# Mutating a minibinder against Coil containing protein

This site on Coil containing protein poses a mixed chemical problem. Its strands offer backbone groups for hydrogen bonding, while greasy and aromatic side chains lie among charged ones. A binder has to cover the former without stranding the latter away from water or a partner.

Target sequence: MNIDKVETQTEHQEEMSALISANRMNESVDEFLAGLKVENEWNGEGLPPVGAIYTLDPNHDVELLCKYSSKYVVIGEMLPKERYNGVEVVIDTFAQRDRVFRKPETPQQREERERLECIKKMYIDGNVDGSKSDLLVFSIEGILANLYDAGYRKGVK

Starting binder sequence: MSDNYVIIRFKKSKDKGSPSSETVKIAAEYLRKILRDRGDDLSPEEREEFEKEIKDLERLYLKLN

Structure prediction before any mutation:
Amino acid sequence: MNIDKVETQTEHQEEMSALISANRMNESVDEFLAGLKVENEWNGEGLPPVGAIYTLDPNHDVELLCKYSSKYVVIGEMLPKERYNGVEVVIDTFAQRDRVFRKPETPQQREERERLECIKKMYIDGNVDGSKSDLLVFSIEGILANLYDAGYRKGVK
Amino acid sequence: MSDNYVIIRFKKSKDKGSPSSETVKIAAEYLRKILRDRGDDLSPEEREEFEKEIKDLERLYLKLN
């Protein structure tokens, strides 16, 4: 029953040993320490610091825990750990033209985005001719009929 | 979408705050490949920073082993 507590204590000792080893890395100590300081205060701009959880635009579903962050490469672990089982991603930030690191959505932000996506889908489904979307030629009744034909029903998912 | 990344899957060996040593090694190798293939796109100052980054990753690899 207390095996988890023993493993936790052992992992704490291993974690302390890793920190001690990192301190022996004199060549990069200042950069390492600066990375640790930034991880608690990331405002979502630029590169994520070590310890930050982020997503890679346009993906909102896979969260990554930053384990290494530099001008040229970011390493993240895919979360949750139970699902991805320690998978790590090496992310090239050398060519940053379409690379955007973002803070994870809050639950409220996710619900609002999903609501808007649903509304956008309903708009498309209710409009018979998507190529003429800026010229809505159907009455409200016509739009509702198109939605009914597309399968929209009250109280059904 | 141009994804310049490498997905690395290993048996979970450590899940603390540090990346796995194999991931660090692969990151260093990836940056060496970029430097070899596209180093002419870098200024001398950027090249020096890039090489320092590679050395820092290699040192981290050794310390994690």
């Amino acid at each position: 029953m207390n095996i988890d507590k023993v493993e936790t204590q052992t992992e704490h000792q291993e974690e302390m040993s890793a920190l001690i080893s990192a301190n022996r890395m004199n060549e990069s100590v200042d950069e390492f320490l600066a990375g640790l300081k930034v991880e608690n205060e990331w405002n979502g701009e630029g590169l994520p610091p070590v310890g930050a959880i982020y997503t890679l635009d346009p993906n909102h579903d896979v969260e990554l825990l930053c384990k290494y962050s530099s001008k040229y490469v970011v390493i993240g672990e895919m979360l949750p750990k139970e699902r991805y089982n320690g998978v790590e991603v090496v992310i090239d930030t050398f060519a940053q033209r379409d690379r955007v690191f973002r803070k994870p959505e809050t639950p409220q932000q996710r619900e609002e985005r999903e609501r808007l996506e649903c509304i956008k889908k309903m708009y498309i489904d209710g409009n018979v001719d998507g190529s003429k979307s800026d010229l809505l030629v159907f009455s409200i009744e016509g739009i509702l009929a198109n939605l009914y034909d597309a399968g929209y029903r009250k109280g059904v998912k | 979408m141009s994804d310049n990344y490498v997905i690395i899957r290993f048996k979970k060996s450590k899940d603390k705050g540090s990346p796995s040593s194999e991931t660090v090694k692969i990151a260093a190798e990836y940056l060496r490949k970029i430097l070899r293939d596209r180093g002419d796109d870098l200024s001398p100052e950027e090249r020096e920073e890039f090489e320092k980054e590679i050395k820092d990753l290699e040192r981290l690899y050794l310390k994690l082993n």

All structures and outcomes here are computed predictions, not measurements, and real binding may differ.

The binder has 65 residues, and every residue numbered higher belongs to the target. At the start, the binder's strand pairs with target Glu88 and Val90, its first helix lies across Val73, Ile75 and Val90, and its second helix meets Tyr68 and Tyr72. Each mutant is compared with the best design so far, called the working design.

## Valine in place of Ile8, asparagine in place of Glu53

This mutant comes out ahead in the prediction. Val8 keeps the strand's backbone bond to Glu88. On the second helix, Asn53 retains hydrogen bonds to Tyr68 and Ser70, stops packing against Tyr68, and adds a bond to the Tyr72 backbone as the binder shifts. A short, neutral amide may fit better here, though either mutation could be responsible. Both enter the working design.

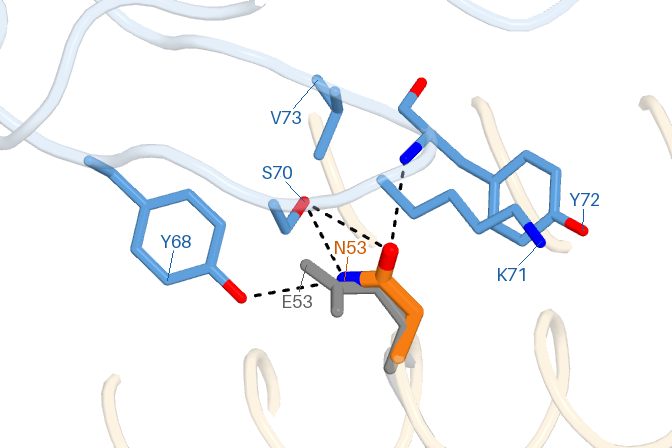
Asparagine in place of Glu53 near target Tyr68, Ser70 and Tyr72, with the old side chain gray, the new one orange and target residues blue. Throughout, dashed lines are the polar contacts of just the one model drawn; the text goes by what most predictions agree on, which may be fewer bonds.

## Tyrosine in place of Asn4, glutamate in place of Pro19

Predicted affinity is lower, and both loop mutations are dropped. Asn4 bonds through its backbone to Asp92 and Arg99, whereas tyrosine merely rests against Ala95. The Pro19 ring sits on Lys67 and Ile75, but glutamate only grazes Glu88, plausibly a poor neighbour for another acid.

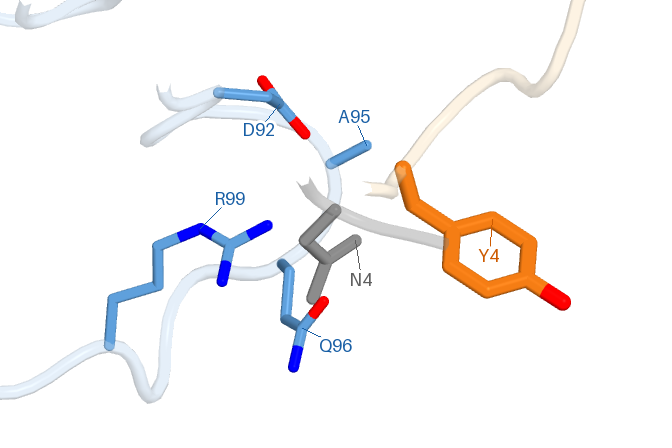
Tyrosine in place of Asn4, with target Asp92, Ala95 and Arg99.

## Leucine in place of Glu46, valine in place of Leu57

These second-helix mutations are predicted to be tolerated, without a gain. Leu46 reaches Phe94, where glutamate only skimmed Tyr72, and Val57 still meets Tyr68. Hydrogen bonds lost elsewhere may offset the new packing. The working design stays.

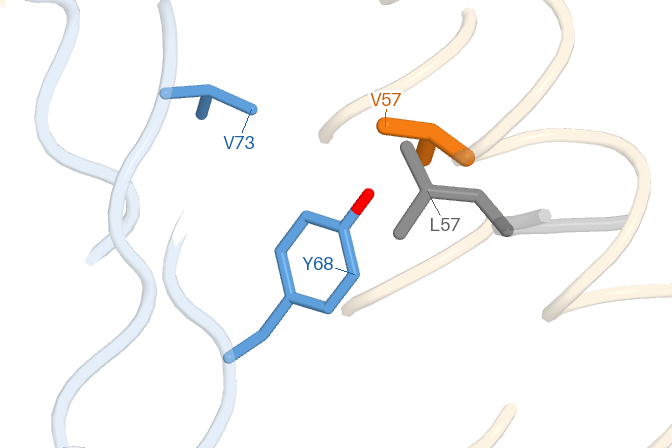
Valine in place of Leu57, with target Tyr68 and Val73.

## Tyrosine in place of Asn4, glutamine in place of Asn53

The pair is expected to reduce affinity and is set aside. Tyr4 leans on Asp92 but lacks asparagine's backbone bonds. Gln53, one carbon longer than asparagine, still bonds to Tyr68 and Ser70 but no longer to the Tyr72 backbone. Either loss could matter.

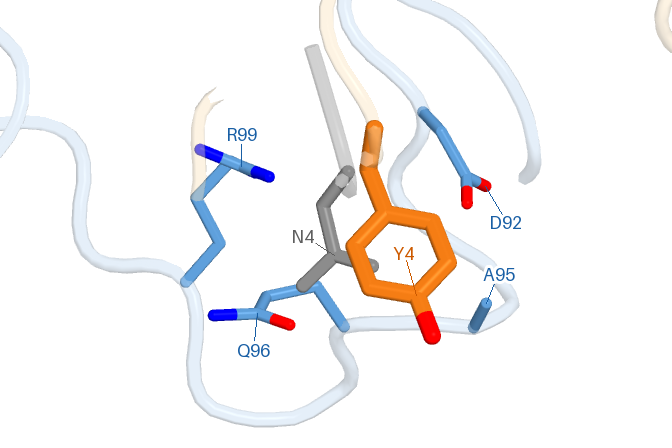
Tyrosine in place of Asn4, with target Asp92, Gln96 and Arg99.

## Glutamate in place of Asn4, phenylalanine in place of Leu57

This mutant comes out behind in the prediction. Glu4 keeps the bond to Arg99 but loses backbone pairing with Asp92. Phe57 extends from Tyr68 onto Val73 and Ile75, yet the binder shifts and gives up contacts with Tyr72. Extra packing in one place may come at a price in another. Neither mutation is kept.

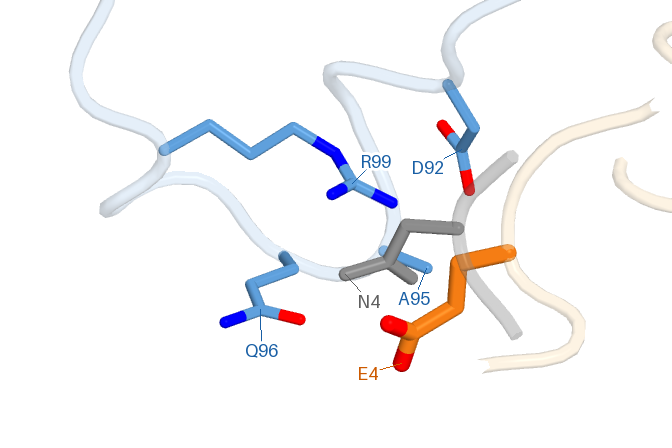
Glutamate in place of Asn4 near target Asp92 and Arg99, with the old binder overlaid on the new pose.

## Leucine in place of both Ser13 and Phe50

Predicted affinity is about the same, so the working design stands. Loop position 13 has little contact in either form. On the second helix, Phe50 spans Tyr72 and Phe94, while leucine reaches only Tyr72. A smaller hydrophobic side chain apparently suffices, perhaps helped by new contacts elsewhere.

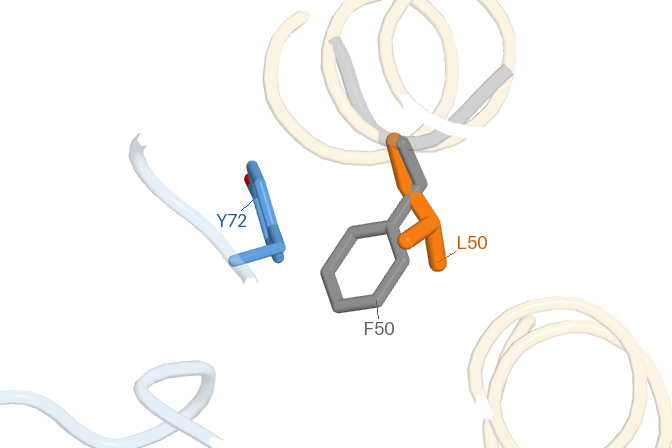
Leucine in place of Phe50 beside target Tyr72, with the old binder overlaid on the new pose.

## Lysine in place of Arg9, histidine in place of Pro19, alanine in place of Val24, phenylalanine in place of Leu57

The combination is predicted to be severely damaging and is discarded. In the working design, Arg9 contacts Val87, Pro19 covers Lys67 and Ile75, Val24 brushes Ile75, and Leu57 meets Tyr68. The mutant cannot be placed reliably on the target, so its contacts offer no explanation.

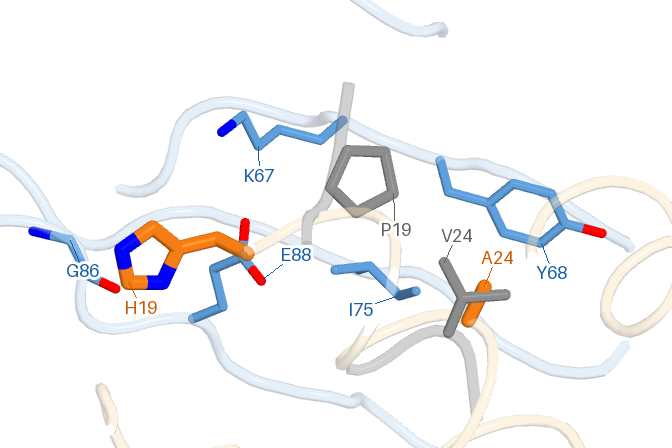
Histidine in place of Pro19 and alanine in place of Val24, overlaid on the earlier pose near target Lys67 and Ile75.

## Serine in place of Asn4, isoleucine in place of Tyr5, serine in place of Thr23, aspartate in place of Ile34

Together these mutations are expected to enhance affinity. Ser4 preserves backbone pairing with Asp92 and bonds to Gln96, while strand position 5 moves from Ile91 to Arg99. On the first helix, Ser23 keeps threonine's Ile75 contact and Glu88 hydrogen bond. Asp34 still touches Phe94, but brings a negative charge close to Asp92.

As the binder shifts, its Phe10 gains a backbone bond to Gly86. This longer pairing may outweigh the repulsion, although no single mutation can be credited. All four are carried forward.

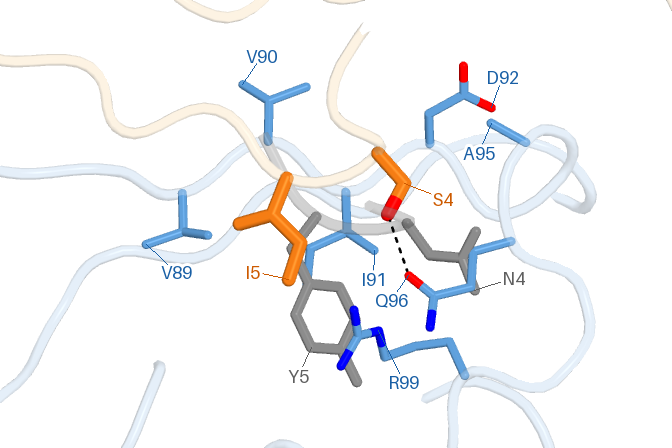
Serine in place of Asn4 and isoleucine in place of Tyr5 near target Asp92, Gln96 and Arg99, with the old binder overlaid on the new pose.

## Leucine in place of both Phe10 and Lys11, glutamate in place of Ala27

Predicted affinity is far lower, and the mutant is dropped. Loop residue Phe10 normally lies along Gly86, Val87 and Glu88, Lys11 has no stable partner, and Ala27 faces Val73 from the first helix. Removing the ring or pressing a charge against valine could be costly, but no dependable complex emerges to check either idea.

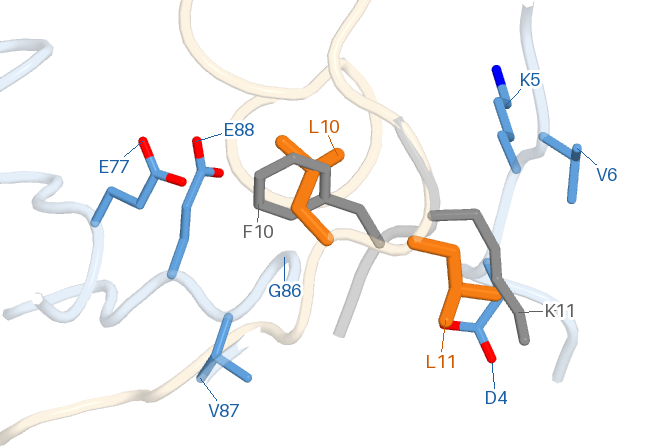
Leucine in place of both Phe10 and Lys11, overlaid on the earlier pose near target Gly86, Val87 and Glu88.

## Methionine in place of Val6, lysine in place of Ile7, valine in place of Arg38, phenylalanine in place of Glu49

This mutant comes out level in the prediction and is not adopted. Met6 loses the backbone bond to Val90, Lys7 finds no lasting partner, and pairing with Gly86 and Asp92 disappears. Val38 still meets Phe94. Phe49 trades a Lys71 salt bridge and a Tyr72 hydrogen bond for packing against Tyr72. Added packing by the helices may compensate for the loosened strand.

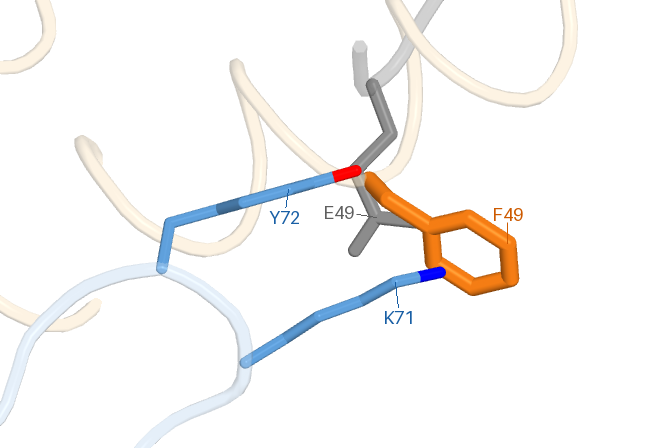
Phenylalanine in place of Glu49, with target Lys71 and Tyr72.

## Arginine in place of Phe10, serine in place of Glu49

The pair is predicted to be tolerated, leaving the working design unchanged. Arg10 keeps the Gly86 backbone bond and forms a salt bridge with Glu88, though it also approaches the positive Lys67. Ser49 hardly reaches glutamate's partners, Lys71 and Tyr72. Gains and losses may cancel.

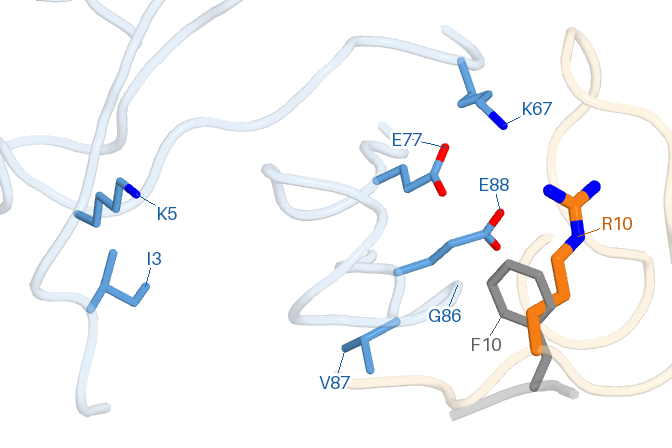
Arginine in place of Phe10, with target Lys67, Gly86 and Glu88.

## Glutamine in place of Asp15, leucine in place of Lys16, phenylalanine in place of Leu31, threonine in place of Phe50

These mutations are predicted to diminish binding sharply, and none is kept. Loop positions 15 and 16 have little contact before or after. Phe31 reaches beyond leucine's Tyr72 contact to Val73 and Asp92, while Thr50 leaves Phe94 and scarcely meets Tyr72. Redistributing bulk between the helices may cause the accompanying shift, in which binder Phe10 separates from Gly86.

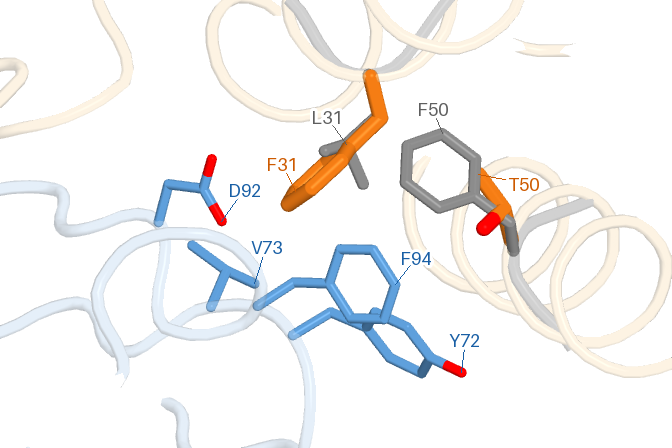
Phenylalanine in place of Leu31 and threonine in place of Phe50 near target Tyr72, Val73 and Phe94, with the old binder overlaid on the new pose.

## Arginine in place of Glu22, proline in place of Glu49

Predicted affinity is essentially unchanged, and the working design stays. Position 22 on the first helix has no regular partner either way. Pro49 gives up the bonds to Lys71 and Tyr72, suggesting that they contribute little, as is common for polar contacts that compete with water.

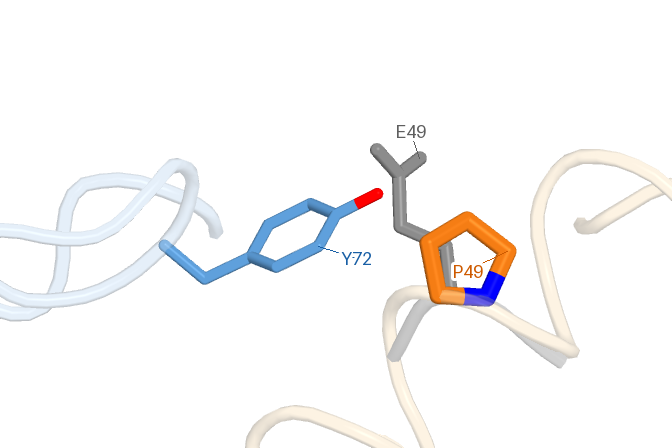
Proline in place of Glu49 beside target Tyr72, with the old binder overlaid on the new pose.

## Glutamate in place of Lys12, alanine in place of Ser23

This mutant is expected to leave affinity much as it is and is not retained. Loop position 12 remains unengaged. Ala23 keeps the Ile75 contact but lacks the hydroxyl that bonds to Glu88. Binder Ser4 also loses its hydrogen bonds, so none of these bonds seems indispensable.

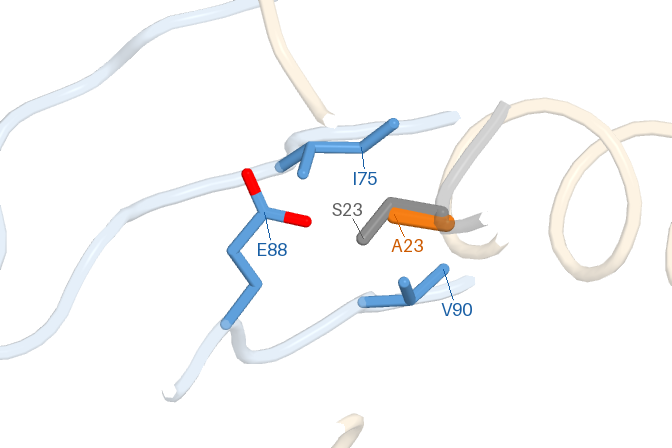
Alanine in place of Ser23, with target Ile75, Glu88 and Val90.

## Alanine in place of Val6, arginine in place of Lys33, methionine in place of Glu46

The set is predicted to be advantageous and becomes the working design. Ala6 maintains backbone pairing with Val90. On the first helix, Arg33 forms a salt bridge with Asp92 that lysine did not. Met46 lies against both Tyr72 and Phe94, where glutamate made only glancing contact. A flexible, nonpolar chain plausibly suits these rings, but the three contributions cannot be separated.

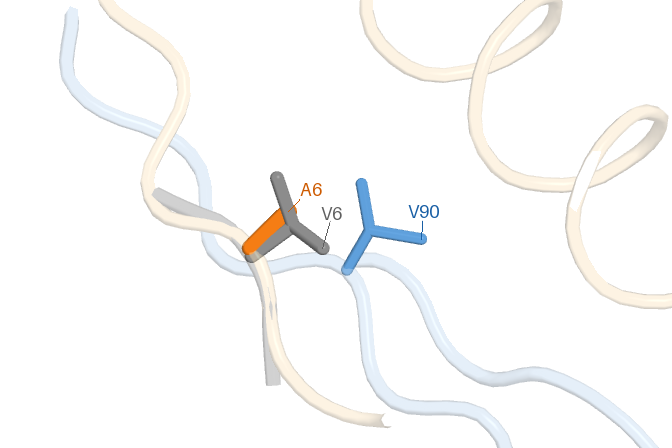
Alanine in place of Val6, with target Val90.

## Tryptophan in place of Phe10, leucine in place of Pro19, asparagine in place of Val24, methionine in place of Leu57

This mutant comes out far behind in the prediction and is discarded. Trp10 loses the Gly86 backbone bond and close packing, Leu19 leaves Lys67 and Ile75, and Asn24 loses valine's light touch on Ile75. Met57 still meets Tyr68. The two loop mutations look the likeliest causes, though neither is tested alone.

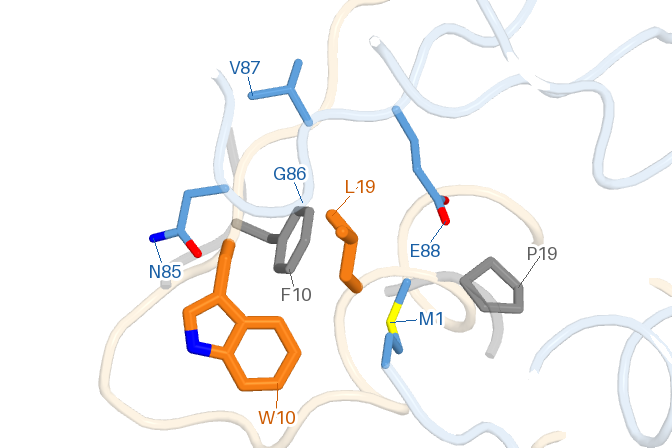
Tryptophan in place of Phe10 and leucine in place of Pro19 near target Gly86, Val87 and Glu88, with the old binder overlaid on the new pose.

## Methionine in place of both Tyr30 and Leu42

Predicted affinity holds steady. Met30 on the first helix covers Val90 and Asp92 as tyrosine did, and loop residue Met42 takes over the Phe94 contact. Binder Arg33 loses its salt bridge without evident cost. The mutations are not carried forward.

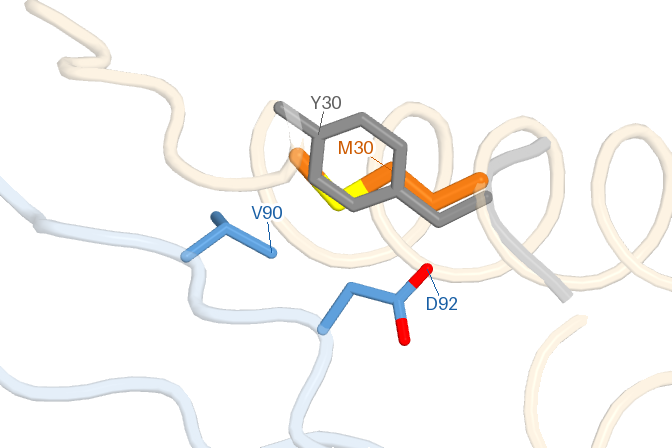
Methionine in place of Tyr30, with target Val90 and Asp92.

## The resulting design and what the target wants

The best design overall carries Ser4, Ile5, Ala6, Val8, Ser23, Arg33, Asp34, Met46 and Asn53. Its predicted affinity is far higher than that of the starting binder, and its interface is modelled with confidence.

Final sequence: MSDSIAIVRFKKSKDKGSPSSESVKIAAEYLRRDLRDRGDDLSPEMREEFEKNIKDLERLYLKLN

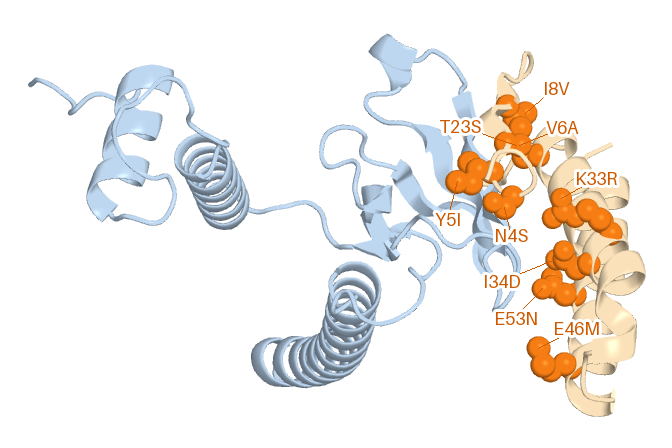
The final complex, with the target pale blue, the binder pale orange and side chains that differ from the start as orange spheres.

Because the mutations come in groups, preferences at single positions are inferences. The predictions favor a binder whose positions 4, 6, 8 and 10 pair through the backbone with target Asp92, Val90, Glu88 and Gly86. They favor a small polar residue at 4, compact nonpolar ones at 6 and 8, and phenylalanine or arginine at 10.

Beside this strand, they favor Pro19 against target Lys67 and Ile75, small side chains at 23 and 27, and asparagine at 53 bonding to Tyr68 and Ser70. Hydrophobic residues at 31, 42, 46 and 50 cover the patch formed by Tyr72 and Phe94, and leucine or valine at 57 suits Tyr68. Position 49 accepts very different side chains.

The predictions argue against replacing Pro19, and against tyrosine or glutamate at 4, leucine or tryptophan at 10, glutamate at 27, phenylalanine at 57, and phenylalanine at 31 combined with threonine at 50.